A site that sets acidic and basic side chains among exposed aliphatic and aromatic ones poses a double problem: a binder must cover the nonpolar surface while compensating the charges it takes out of water. Such a site, largely helical, lies on an LpdD-like chaperone-like domain-containing protein from Paenibacillus, approached here with an antibody Fv. Every structure and binding outcome described is a computational prediction, not a measurement.

The target sequence is: MQEQRPGSDITIQYRKIGRDYLFIIAGGDEHIGAVSTAYRDPNTDEHEWVVQTNRVPGHKEYVLTEPMAQQAASQLQTTVTVCAGIHYDNLSSAHIDAVVDQAWSQFLLMLSTLD

The starting antibody, numbered sequentially along each chain, is: VH: EVQLVESGGGLVQPGGSLRLSCAASGFSIRYYAMNWVRQAPGKGLEWVGEIGYLNLLLTTHYAESVKGRFTISRDDSKNSLYLQMNSLKTEDTAVYYCARLGNPGSNSDFFWEGSFPWGQGTTVTVSS VL: DIVMTQTPLSLSVTPGQPASISCKSSQSLEDEDGDNNLNWVLQKPGQSPQRLIYEDQPGTSGVPDRFSGSGSGTDFTLKISRVEAEDVGVYYCMQNLSGPTFGQGTKLEIK

Predicted starting complex, target first:
């Protein structure tokens, strides 16, 4: 009997909008929890990325979408939006860590193919 | 299995320096803020400092008692966290832990920081 | 820094009896999501600390249901409905809203 690893159903899709990217991350009983956009502030002389997030109350996907948008924008040198809807009931602490690690691993792998 | 292992503790004279290391396994530190916490003999836990993760400017924050003397760094490619301790004082004598201190989510449907890993600690003794 | 104040600093409890630990913060721990960022951490003798409770929820699987957390804002309580011998250790409240800080600890002993 095979058991699926937690997060094994996570999918990441992307679409280009001009040179910019939209990423969509989904897993489990998918329900949008957060959308984060990283962009270069045109009013600063610095090289900082600004991140803005829309959060759905009661959802914590911004823990992923904020740093992911910032990472991707910095790596791809363009505006990036990351939307995530990841929902699993009754995960153990080890399973939660596995989901987070899987989402990051898949995201960074995808980024490496785009860079 | 999630694991943190500290090393580099020892005996040092006041005014001396030590560098502590923390090796992580079973997870990538790249995705997490990492912390140092210390515990003086017979005393409670005292946060030492924190280093952020995955941003253009890795930020560090320190307890007032160690600012200017201690520096936290990380090497994500080696899955390792470091604490450089300079100008050591006798009151720095403690067991030093590396740890993830992130909160789990408060929504019963999601726990985004699932584990709370701490190392076993490494002992630093500052004495003449 | 946010100061965390625990009371009592020491408890001596007969097995099977309840225990209660109070934690007060120097400012509200509530964030913009409505979370209070309050952790209860147990350090058993000779062991590394472990998260016992986050706010009113178990901090990890395997935490017995005799442990419960409550409170909001600046006032928080950890309750143990029936103390057992394995509960011996030092209990800390810890905030993680702004640079983690710990209470002084409450040492729980068996009478």
């Amino acid at each position: 009997m095979q058991e699926q690893r937690p997060g094994s159903d996570i999918t990441i899709q992307y679409r280009k909008i001009g040179r910019d990217y939209l990423f969509i991350i989904a897993g489990g009983d998918e329900h949008i929890g957060a959308v984060s956009t990283a962009y270069r502030d045109p009013n600063t002389d610095e090289h900082e990325w600004v991140v803005q997030t829309n959060r759905v109350p009661g959802h914590k996907e911004y823990v992923l979408t904020e740093p992911m948008a910032q990472q991707a924008a910095s790596q791809l040198q363009t505006t990036v939006t990351v939307c995530a809807g990841i929902h699993y009931d009754n995960l153990s602490s080890a399973h939660i860590d596995a989901v987070v690690d899987q989402a990051w691993s898949q995201f960074l792998l995808m980024l490496s193919t785009l860079d | 299995e999630v694991q943190l292992v500290e090393s580099g503790g020892g005996l040092v004279q006041p005014g001396g320096s030590l560098r502590l290391s923390c090796a992580a396994s079973g997870f990538s530190i790249r995705y997490y803020a990492m912390n140092w916490v210390r515990q003086a003999p017979g005393k409670g836990l005292e946060w030492v400092g924190e280093i952020g993760y995955l941003n253009l400017l890795l930020t560090t924050h320190y307890a007032e008692s160690v600012k200017g003397r201690f520096t936290i760094s990380r090497d994500d490619s080696k899955n390792s966290l470091y604490l450089q301790m300079n100008s050591l004082k006798t009151e720095d004598t403690a067991v030093y832990y590396c740890a993830r201190l992130g909160n789990p989510g408060s929504n019963s449907d999601f726990f985004w920081e699932g584990s709370f890993p701490w190392g076993q600690g490494t002992t630093v003794t500052v004495s003449s | 820094d946010i100061v965390m104040t625990q009371t009592p600093l020491s408890l001596s409890v007969t097995p099977g009896q309840p225990a209660s630990i109070s934690c007060k913060s120097s400012q509200s721990l509530e964030d913009e999501d409505g979370d209070n960022n309050l952790n209860w951490v147990l350090q058993k003798p000779g062991q590394s600390p472990q998260r016992l409770i986050y706010e009113d929820q178990p901090g990890t699987s395997g935490v017995p249901d005799r442990f419960s957390g409550s409170g909001s804002g600046t006032d928080f309580t950890l309750k143990i409905s029936r103390v057992e011998a394995e509960d011996v250790g030092v209990y800390y409240c810890m905030q993680n809203l702004s640079g983690p800080t710990f209470g002084q600890g409450t040492k729980l002993e068996i009478k």

If the antibody is given heavy-chain p.Tyr32Arg, it is predicted to bind far better. The tyrosine rests against target Val100 and hydrogen-bonds to Asp101. Arginine keeps the valine contact, forms salt bridges with target Asp97 and Asp101, and hydrogen-bonds to the Asp97 backbone. Its long stem and broad cationic head appear well matched to two acids beside a nonpolar residue. The pose shifts, adding contacts from heavy-chain Val2 and Ser28, and this candidate becomes the parent sequence.

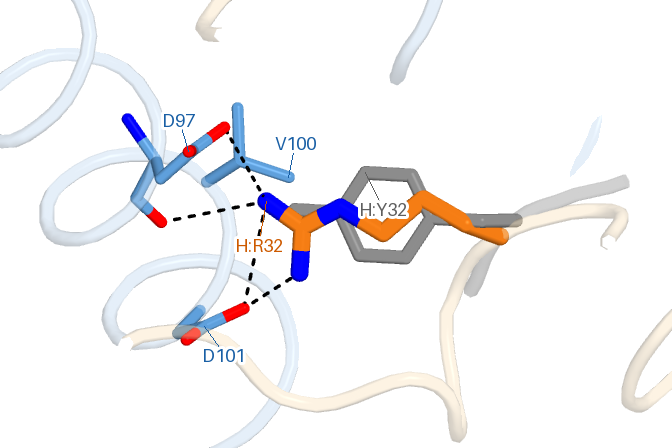
Heavy-chain p.Tyr32Arg, with the old side chain gray, the new one orange, and target Asp97, Val100 and Asp101 blue. Each close-up shows one of several predicted models, with close polar atoms joined by dashes; the text follows the consensus of the predictions, so the two can differ.

The takeaway for heavy-chain p.Tyr31Met, p.Asp109Ser and p.Phe111Leu is that predicted binding deteriorates sharply. In the parent, the tyrosine lies against target Asp101, Trp104 and Leu108, the phenylalanine meets Ile86, and the aspartate grazes His87. Losing two rings may weaken packing, but no reliable pose emerges to show it.

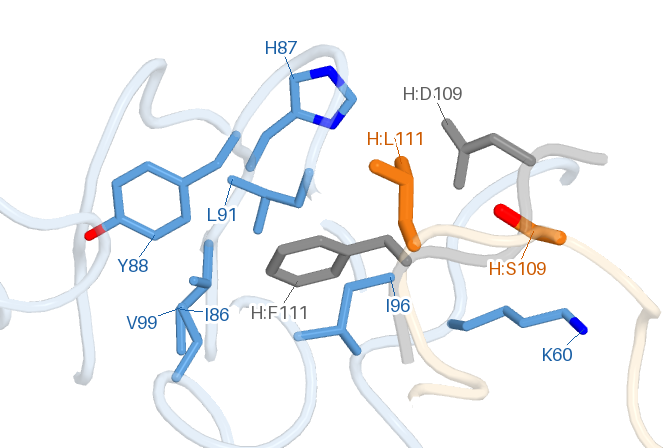
Heavy-chain p.Phe111Leu and p.Asp109Ser near target Ile86, His87 and Ile96.

As for heavy-chain p.Tyr31Pro, predicted binding suffers. Proline retains target Trp104 but gives up Asp101 and Leu108, suggesting that its small ring cannot span the helix as tyrosine does.

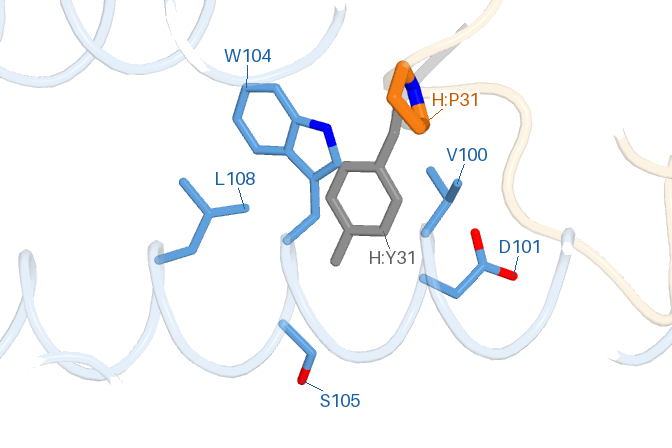
Heavy-chain p.Tyr31Pro beside target Asp101, Trp104 and Leu108.

Given heavy-chain p.Arg32Ile and p.Trp112Lys, the antibody is expected to bind far worse. Isoleucine cannot reproduce the arginine's salt bridges, and lysine puts a charge where tryptophan nestles among target Lys60, Glu61, Val63, Leu64 and Ile86. Either could explain why the complex cannot be modelled with confidence.

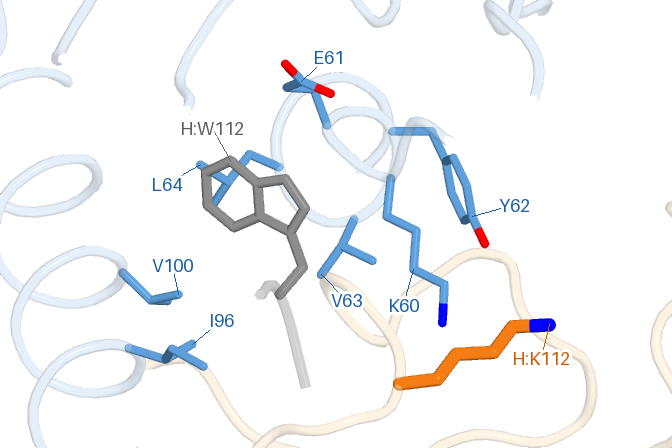
Heavy-chain p.Trp112Lys, overlaid on the parent pose, among target Lys60, Val63 and Leu64.

For heavy-chain p.Phe27Arg and p.Arg32Lys, the conclusion is a steep fall in predicted binding. Both original residues contact target Asp97, and their replacements yield no dependable pose. Positive charge alone seems insufficient here; the phenyl ring, arginine's hydrogen-bonding geometry, or both may matter.

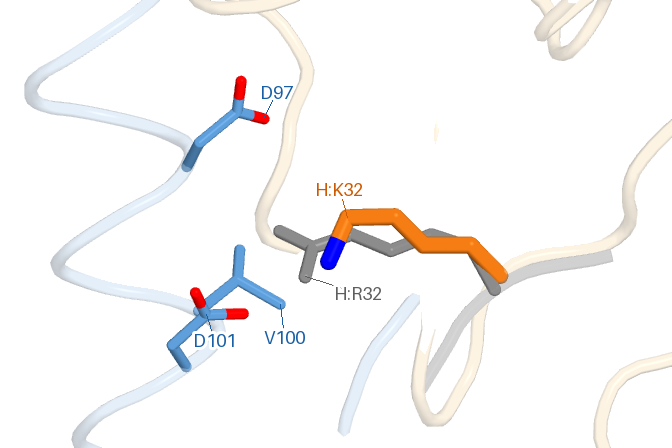
Heavy-chain p.Arg32Lys, overlaid on the parent pose, with target Asp97, Val100 and Asp101.

On the matter of heavy-chain p.Arg32Leu and p.Ser115Thr, predicted binding suffers greatly. Leucine removes the charge facing target Asp97 and Asp101, while threonine adds a methyl group where serine hydrogen-bonds to Asp97. Disruption around that acid is plausible, though the new geometry is uncertain.

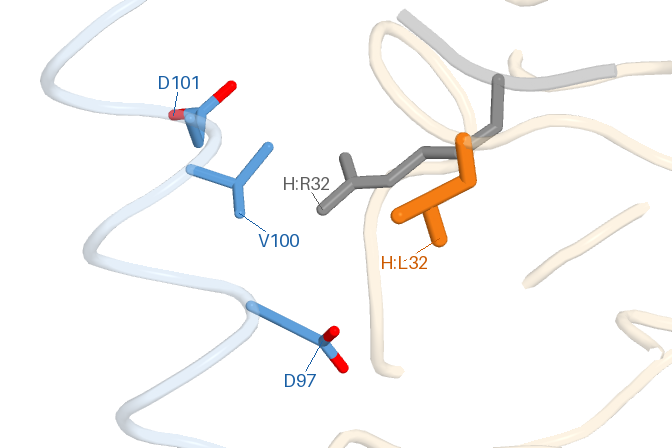
Heavy-chain p.Arg32Leu with target Asp97, Val100 and Asp101.

If the antibody receives heavy-chain p.Leu54Ile, p.Ser108Gln and p.Phe111Trp, it is expected to bind about as well. Isoleucine keeps target Trp104 and trades Leu108 for Gln71, while glutamine loses serine's faint contact with Gly58. Tryptophan extends beyond target Ile86 to His87, Ile96 and Val99, yet the wider coverage brings no evident net benefit, and the parent sequence stands.

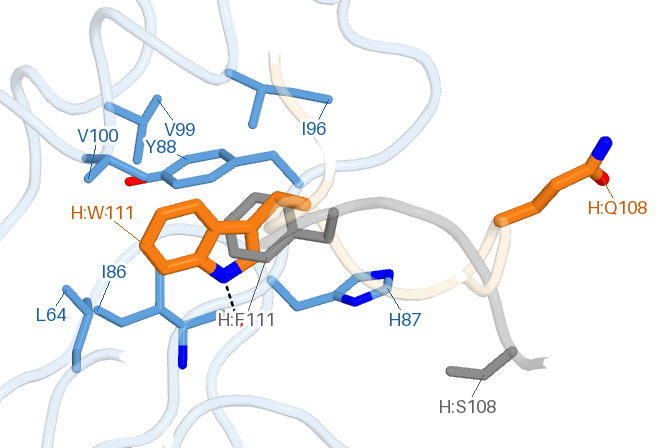
Heavy-chain p.Phe111Trp and p.Ser108Gln with target Ile86, His87, Ile96 and Val99.

The result for heavy-chain p.Leu54Gln and p.Ser108Leu is that predicted binding deteriorates markedly. The original leucine covers target Trp104 and Leu108, whereas the serine hardly reaches the target. A polar amide may suit that nonpolar patch poorly, but without a trustworthy pose or a separate test, the new leucine could also be responsible.

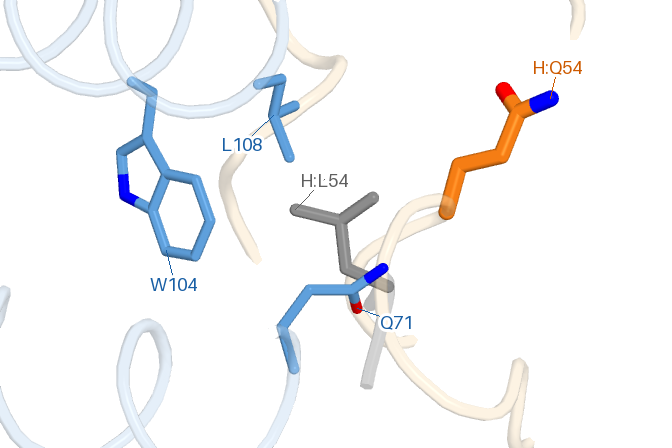
Heavy-chain p.Leu54Gln near target Gln71, Trp104 and Leu108.

With heavy-chain p.Tyr31His and p.Leu54Tyr, predicted binding suffers. The pose moves, histidine retains only target Trp104, and the new tyrosine finds no stable partner. Both positions thus release target Leu108, consistent with a need for well-fitted nonpolar cover on this helix.

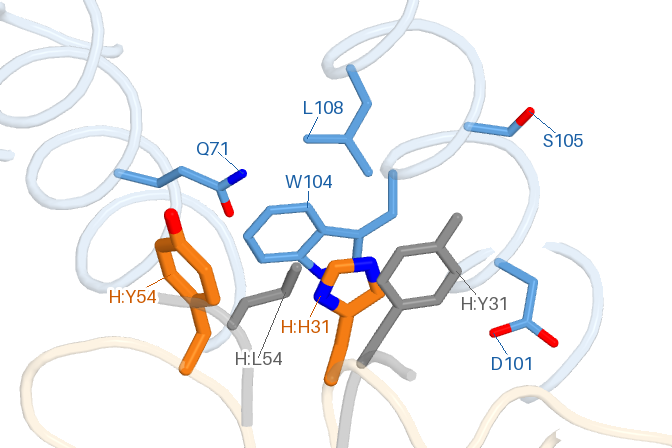
Heavy-chain p.Tyr31His and p.Leu54Tyr with target Asp101, Trp104 and Leu108.

An antibody carrying heavy-chain p.Arg100Leu, p.Pro104Ala and p.Gly105Ala is predicted to bind far worse. In the parent, the arginine pairs with target Asp97, the glycine brushes Lys60, and the proline has no lasting contact. No convincing complex results, perhaps because of the lost charge or because replacing proline and glycine reshapes the third heavy-chain binding loop.

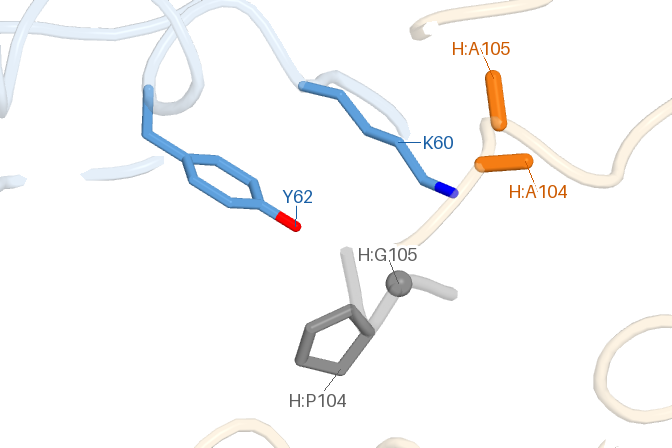
Heavy-chain p.Gly105Ala and p.Pro104Ala, overlaid on the parent pose, near target Lys60 and Tyr62.

The takeaway for heavy-chain p.Arg100Gln with light-chain p.Tyr54Arg is that predicted binding holds steady. The salt bridge to target Asp97 disappears, as does the framework tyrosine's marginal contact with Lys60, while light-chain Gln57 gains target Asn90. That bridge therefore looks dispensable here, so charge loss alone probably does not explain the preceding candidate. Neither mutation is retained.

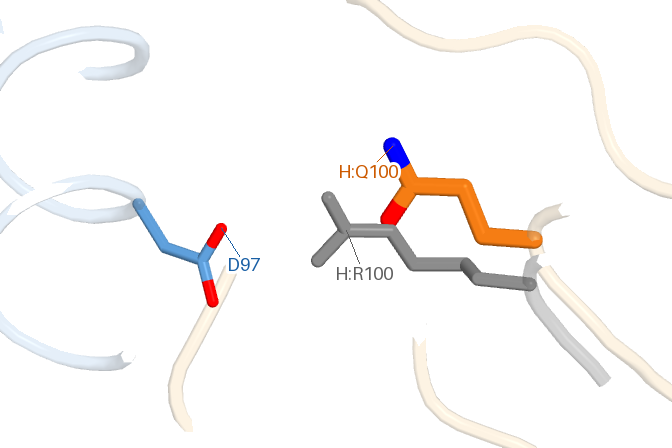
Heavy-chain p.Arg100Gln beside target Asp97.

As for heavy-chain p.Ser28Ala, p.Leu54Asn and p.Ser115Asp, predicted binding suffers severely. The first serine makes a backbone hydrogen bond with target Asp101, which alanine might preserve. More suspect are a polar asparagine facing target Trp104 and an aspartate that could repel Asp97, the second serine's partner, although the pose is too uncertain to confirm either.

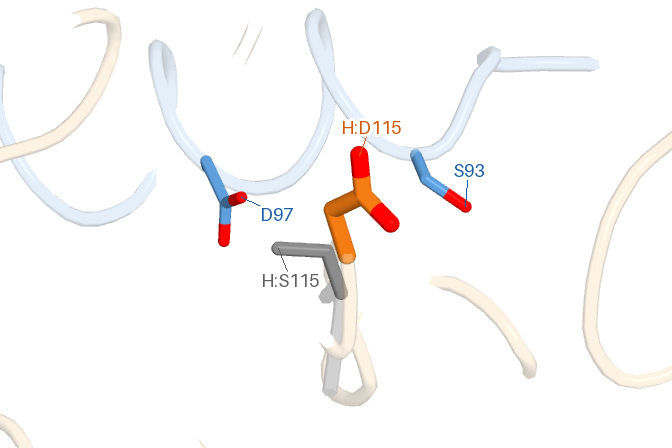
Heavy-chain p.Ser115Asp with target Ser93 and Asp97.

If the antibody is given heavy-chain p.Asn107Ser and light-chain p.Asp33Tyr, it is predicted to bind better. The aspartate's salt bridge to target Arg55 gives way to a ring that lies against Thr53, Arg55 and Tyr62, with a backbone hydrogen bond to Arg55 and a hydrogen bond to Glu66. The serine merely skims target Gly58, where asparagine had no steady contact, so the tyrosine is the likelier contributor, though it is not tested alone. Although light-chain Glu32 now approaches the like-charged target Glu66, this candidate becomes the parent sequence.

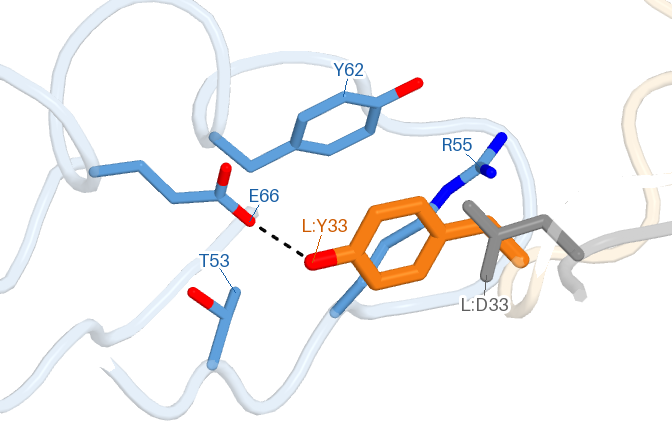
Light-chain p.Asp33Tyr with target Thr53, Arg55, Tyr62 and Glu66.

For heavy-chain p.Ser28Lys and p.Phe111Gly with light-chain p.Pro58Asn, the conclusion is that predicted binding improves. Lysine preserves the backbone hydrogen bond with target Asp101, packs against that residue and hydrogen-bonds to Ser105, which heavy-chain Tyr31 now also engages. Heavy-chain position 111 only grazes target Ile96 with or without its ring, and the light-chain position has no steady contact in either form. The added polar contacts may explain the gain, and all three mutations enter the parent sequence together.

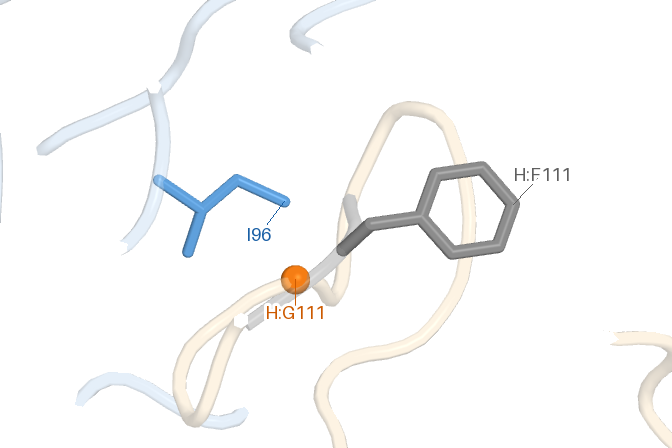
Heavy-chain p.Phe111Gly near target Ile96.

On the matter of light-chain p.Glu32Asp, predicted binding is essentially unaffected. The shorter acid withdraws from target Glu66, while the second heavy-chain loop rearranges its contacts around target Gln71. The repulsion may be mild, or its relief offset, and the parent sequence is kept.

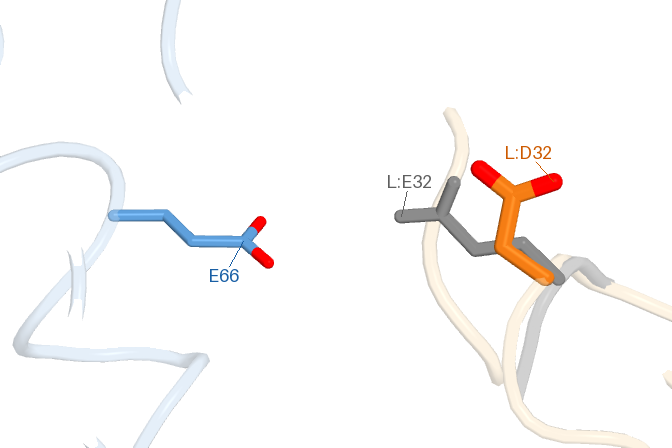
Light-chain p.Glu32Asp near target Glu66.

Given heavy-chain p.Phe27Ala, p.Arg30Asn and p.Tyr31Phe, the antibody is expected to bind far worse. These mutations remove a ring resting on target Asp97, an arginine at the edge of Leu108, and the hydroxyl of a tyrosine that hydrogen-bonds to Ser105. They may jointly loosen the first heavy-chain loop's hold, but no reliable structure is available to apportion the loss.

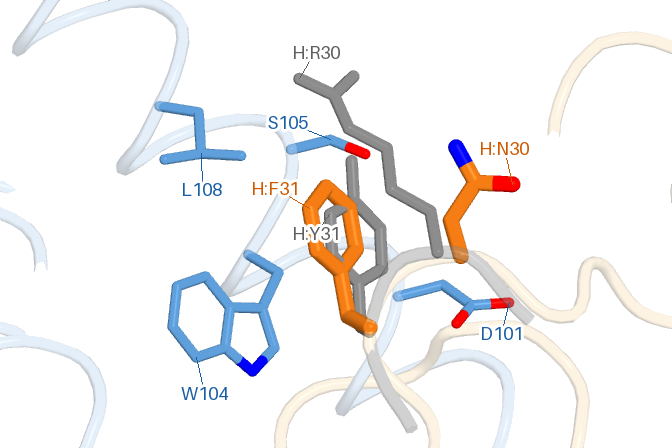
Heavy-chain p.Tyr31Phe and p.Arg30Asn, overlaid on the parent pose, with target Trp104, Ser105 and Leu108.

The result for heavy-chain p.Leu56Pro, p.Trp112Ala and p.Ser115Lys is that predicted binding deteriorates. Proline keeps target Ser74 but exchanges Trp49 and Gln70 for Gln71. Alanine vacates the tryptophan's broad seat, including target Val63, Leu64, Ile86, Val99 and Val100, and lysine forfeits the hydrogen bonds to Asp97. New hydrogen bonds elsewhere, to target Gln71 and Lys60, apparently do not compensate.

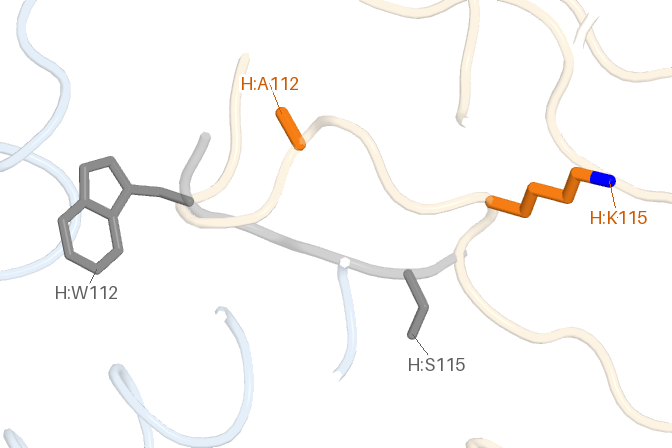
Heavy-chain p.Trp112Ala and p.Ser115Lys, with the parent overlaid on the new pose and no target residue close enough to draw.

The best design overall combines heavy-chain p.Ser28Lys, p.Tyr32Arg, p.Asn107Ser and p.Phe111Gly with light-chain p.Asp33Tyr and p.Pro58Asn. Its interface is modelled with confidence, and it is predicted to bind far better than the starting antibody.

Its sequence is: VH: EVQLVESGGGLVQPGGSLRLSCAASGFKIRYRAMNWVRQAPGKGLEWVGEIGYLNLLLTTHYAESVKGRFTISRDDSKNSLYLQMNSLKTEDTAVYYCARLGNPGSSSDFGWEGSFPWGQGTTVTVSS VL: DIVMTQTPLSLSVTPGQPASISCKSSQSLEDEYGDNNLNWVLQKPGQSPQRLIYEDQNGTSGVPDRFSGSGSGTDFTLKISRVEAEDVGVYYCMQNLSGPTFGQGTKLEIK

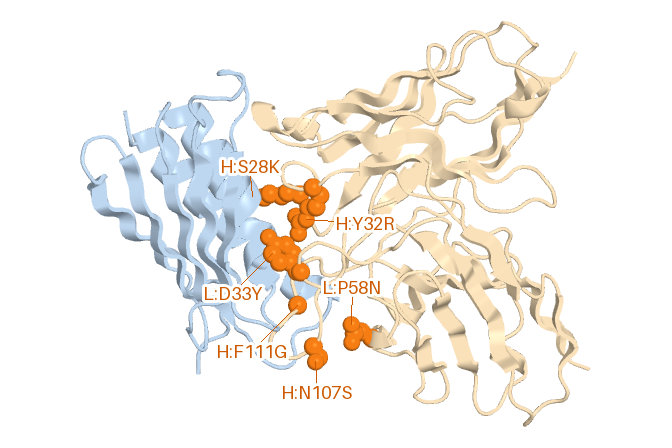
The final complex, with the target pale blue, the antibody pale orange and the side chains that differ from the start as orange spheres.

The predictions most clearly favor arginine at heavy-chain position 32, bridging target Asp97 and Asp101, with heavy-chain Phe27 and a small hydrogen-bonding Ser115 nearby. They also favor fitted nonpolar cover: heavy-chain Tyr31 and leucine or isoleucine at position 54 over target Trp104, and heavy-chain Trp112 against target Val63, Leu64 and Ile86. At the margins, the preferred designs place light-chain Tyr33 against target Arg55 and Tyr62 and heavy-chain Lys28 beside target Ser105, and retain light-chain acids near target Lys60. Bulk at heavy-chain position 111 and charge at position 100 appear optional. Although most of the evidence comes from combined mutations, the predictions disfavor replacing heavy-chain Tyr31, Arg32 or Trp112, placing a polar side chain at heavy-chain position 54, or putting a larger or charged one at heavy-chain position 115.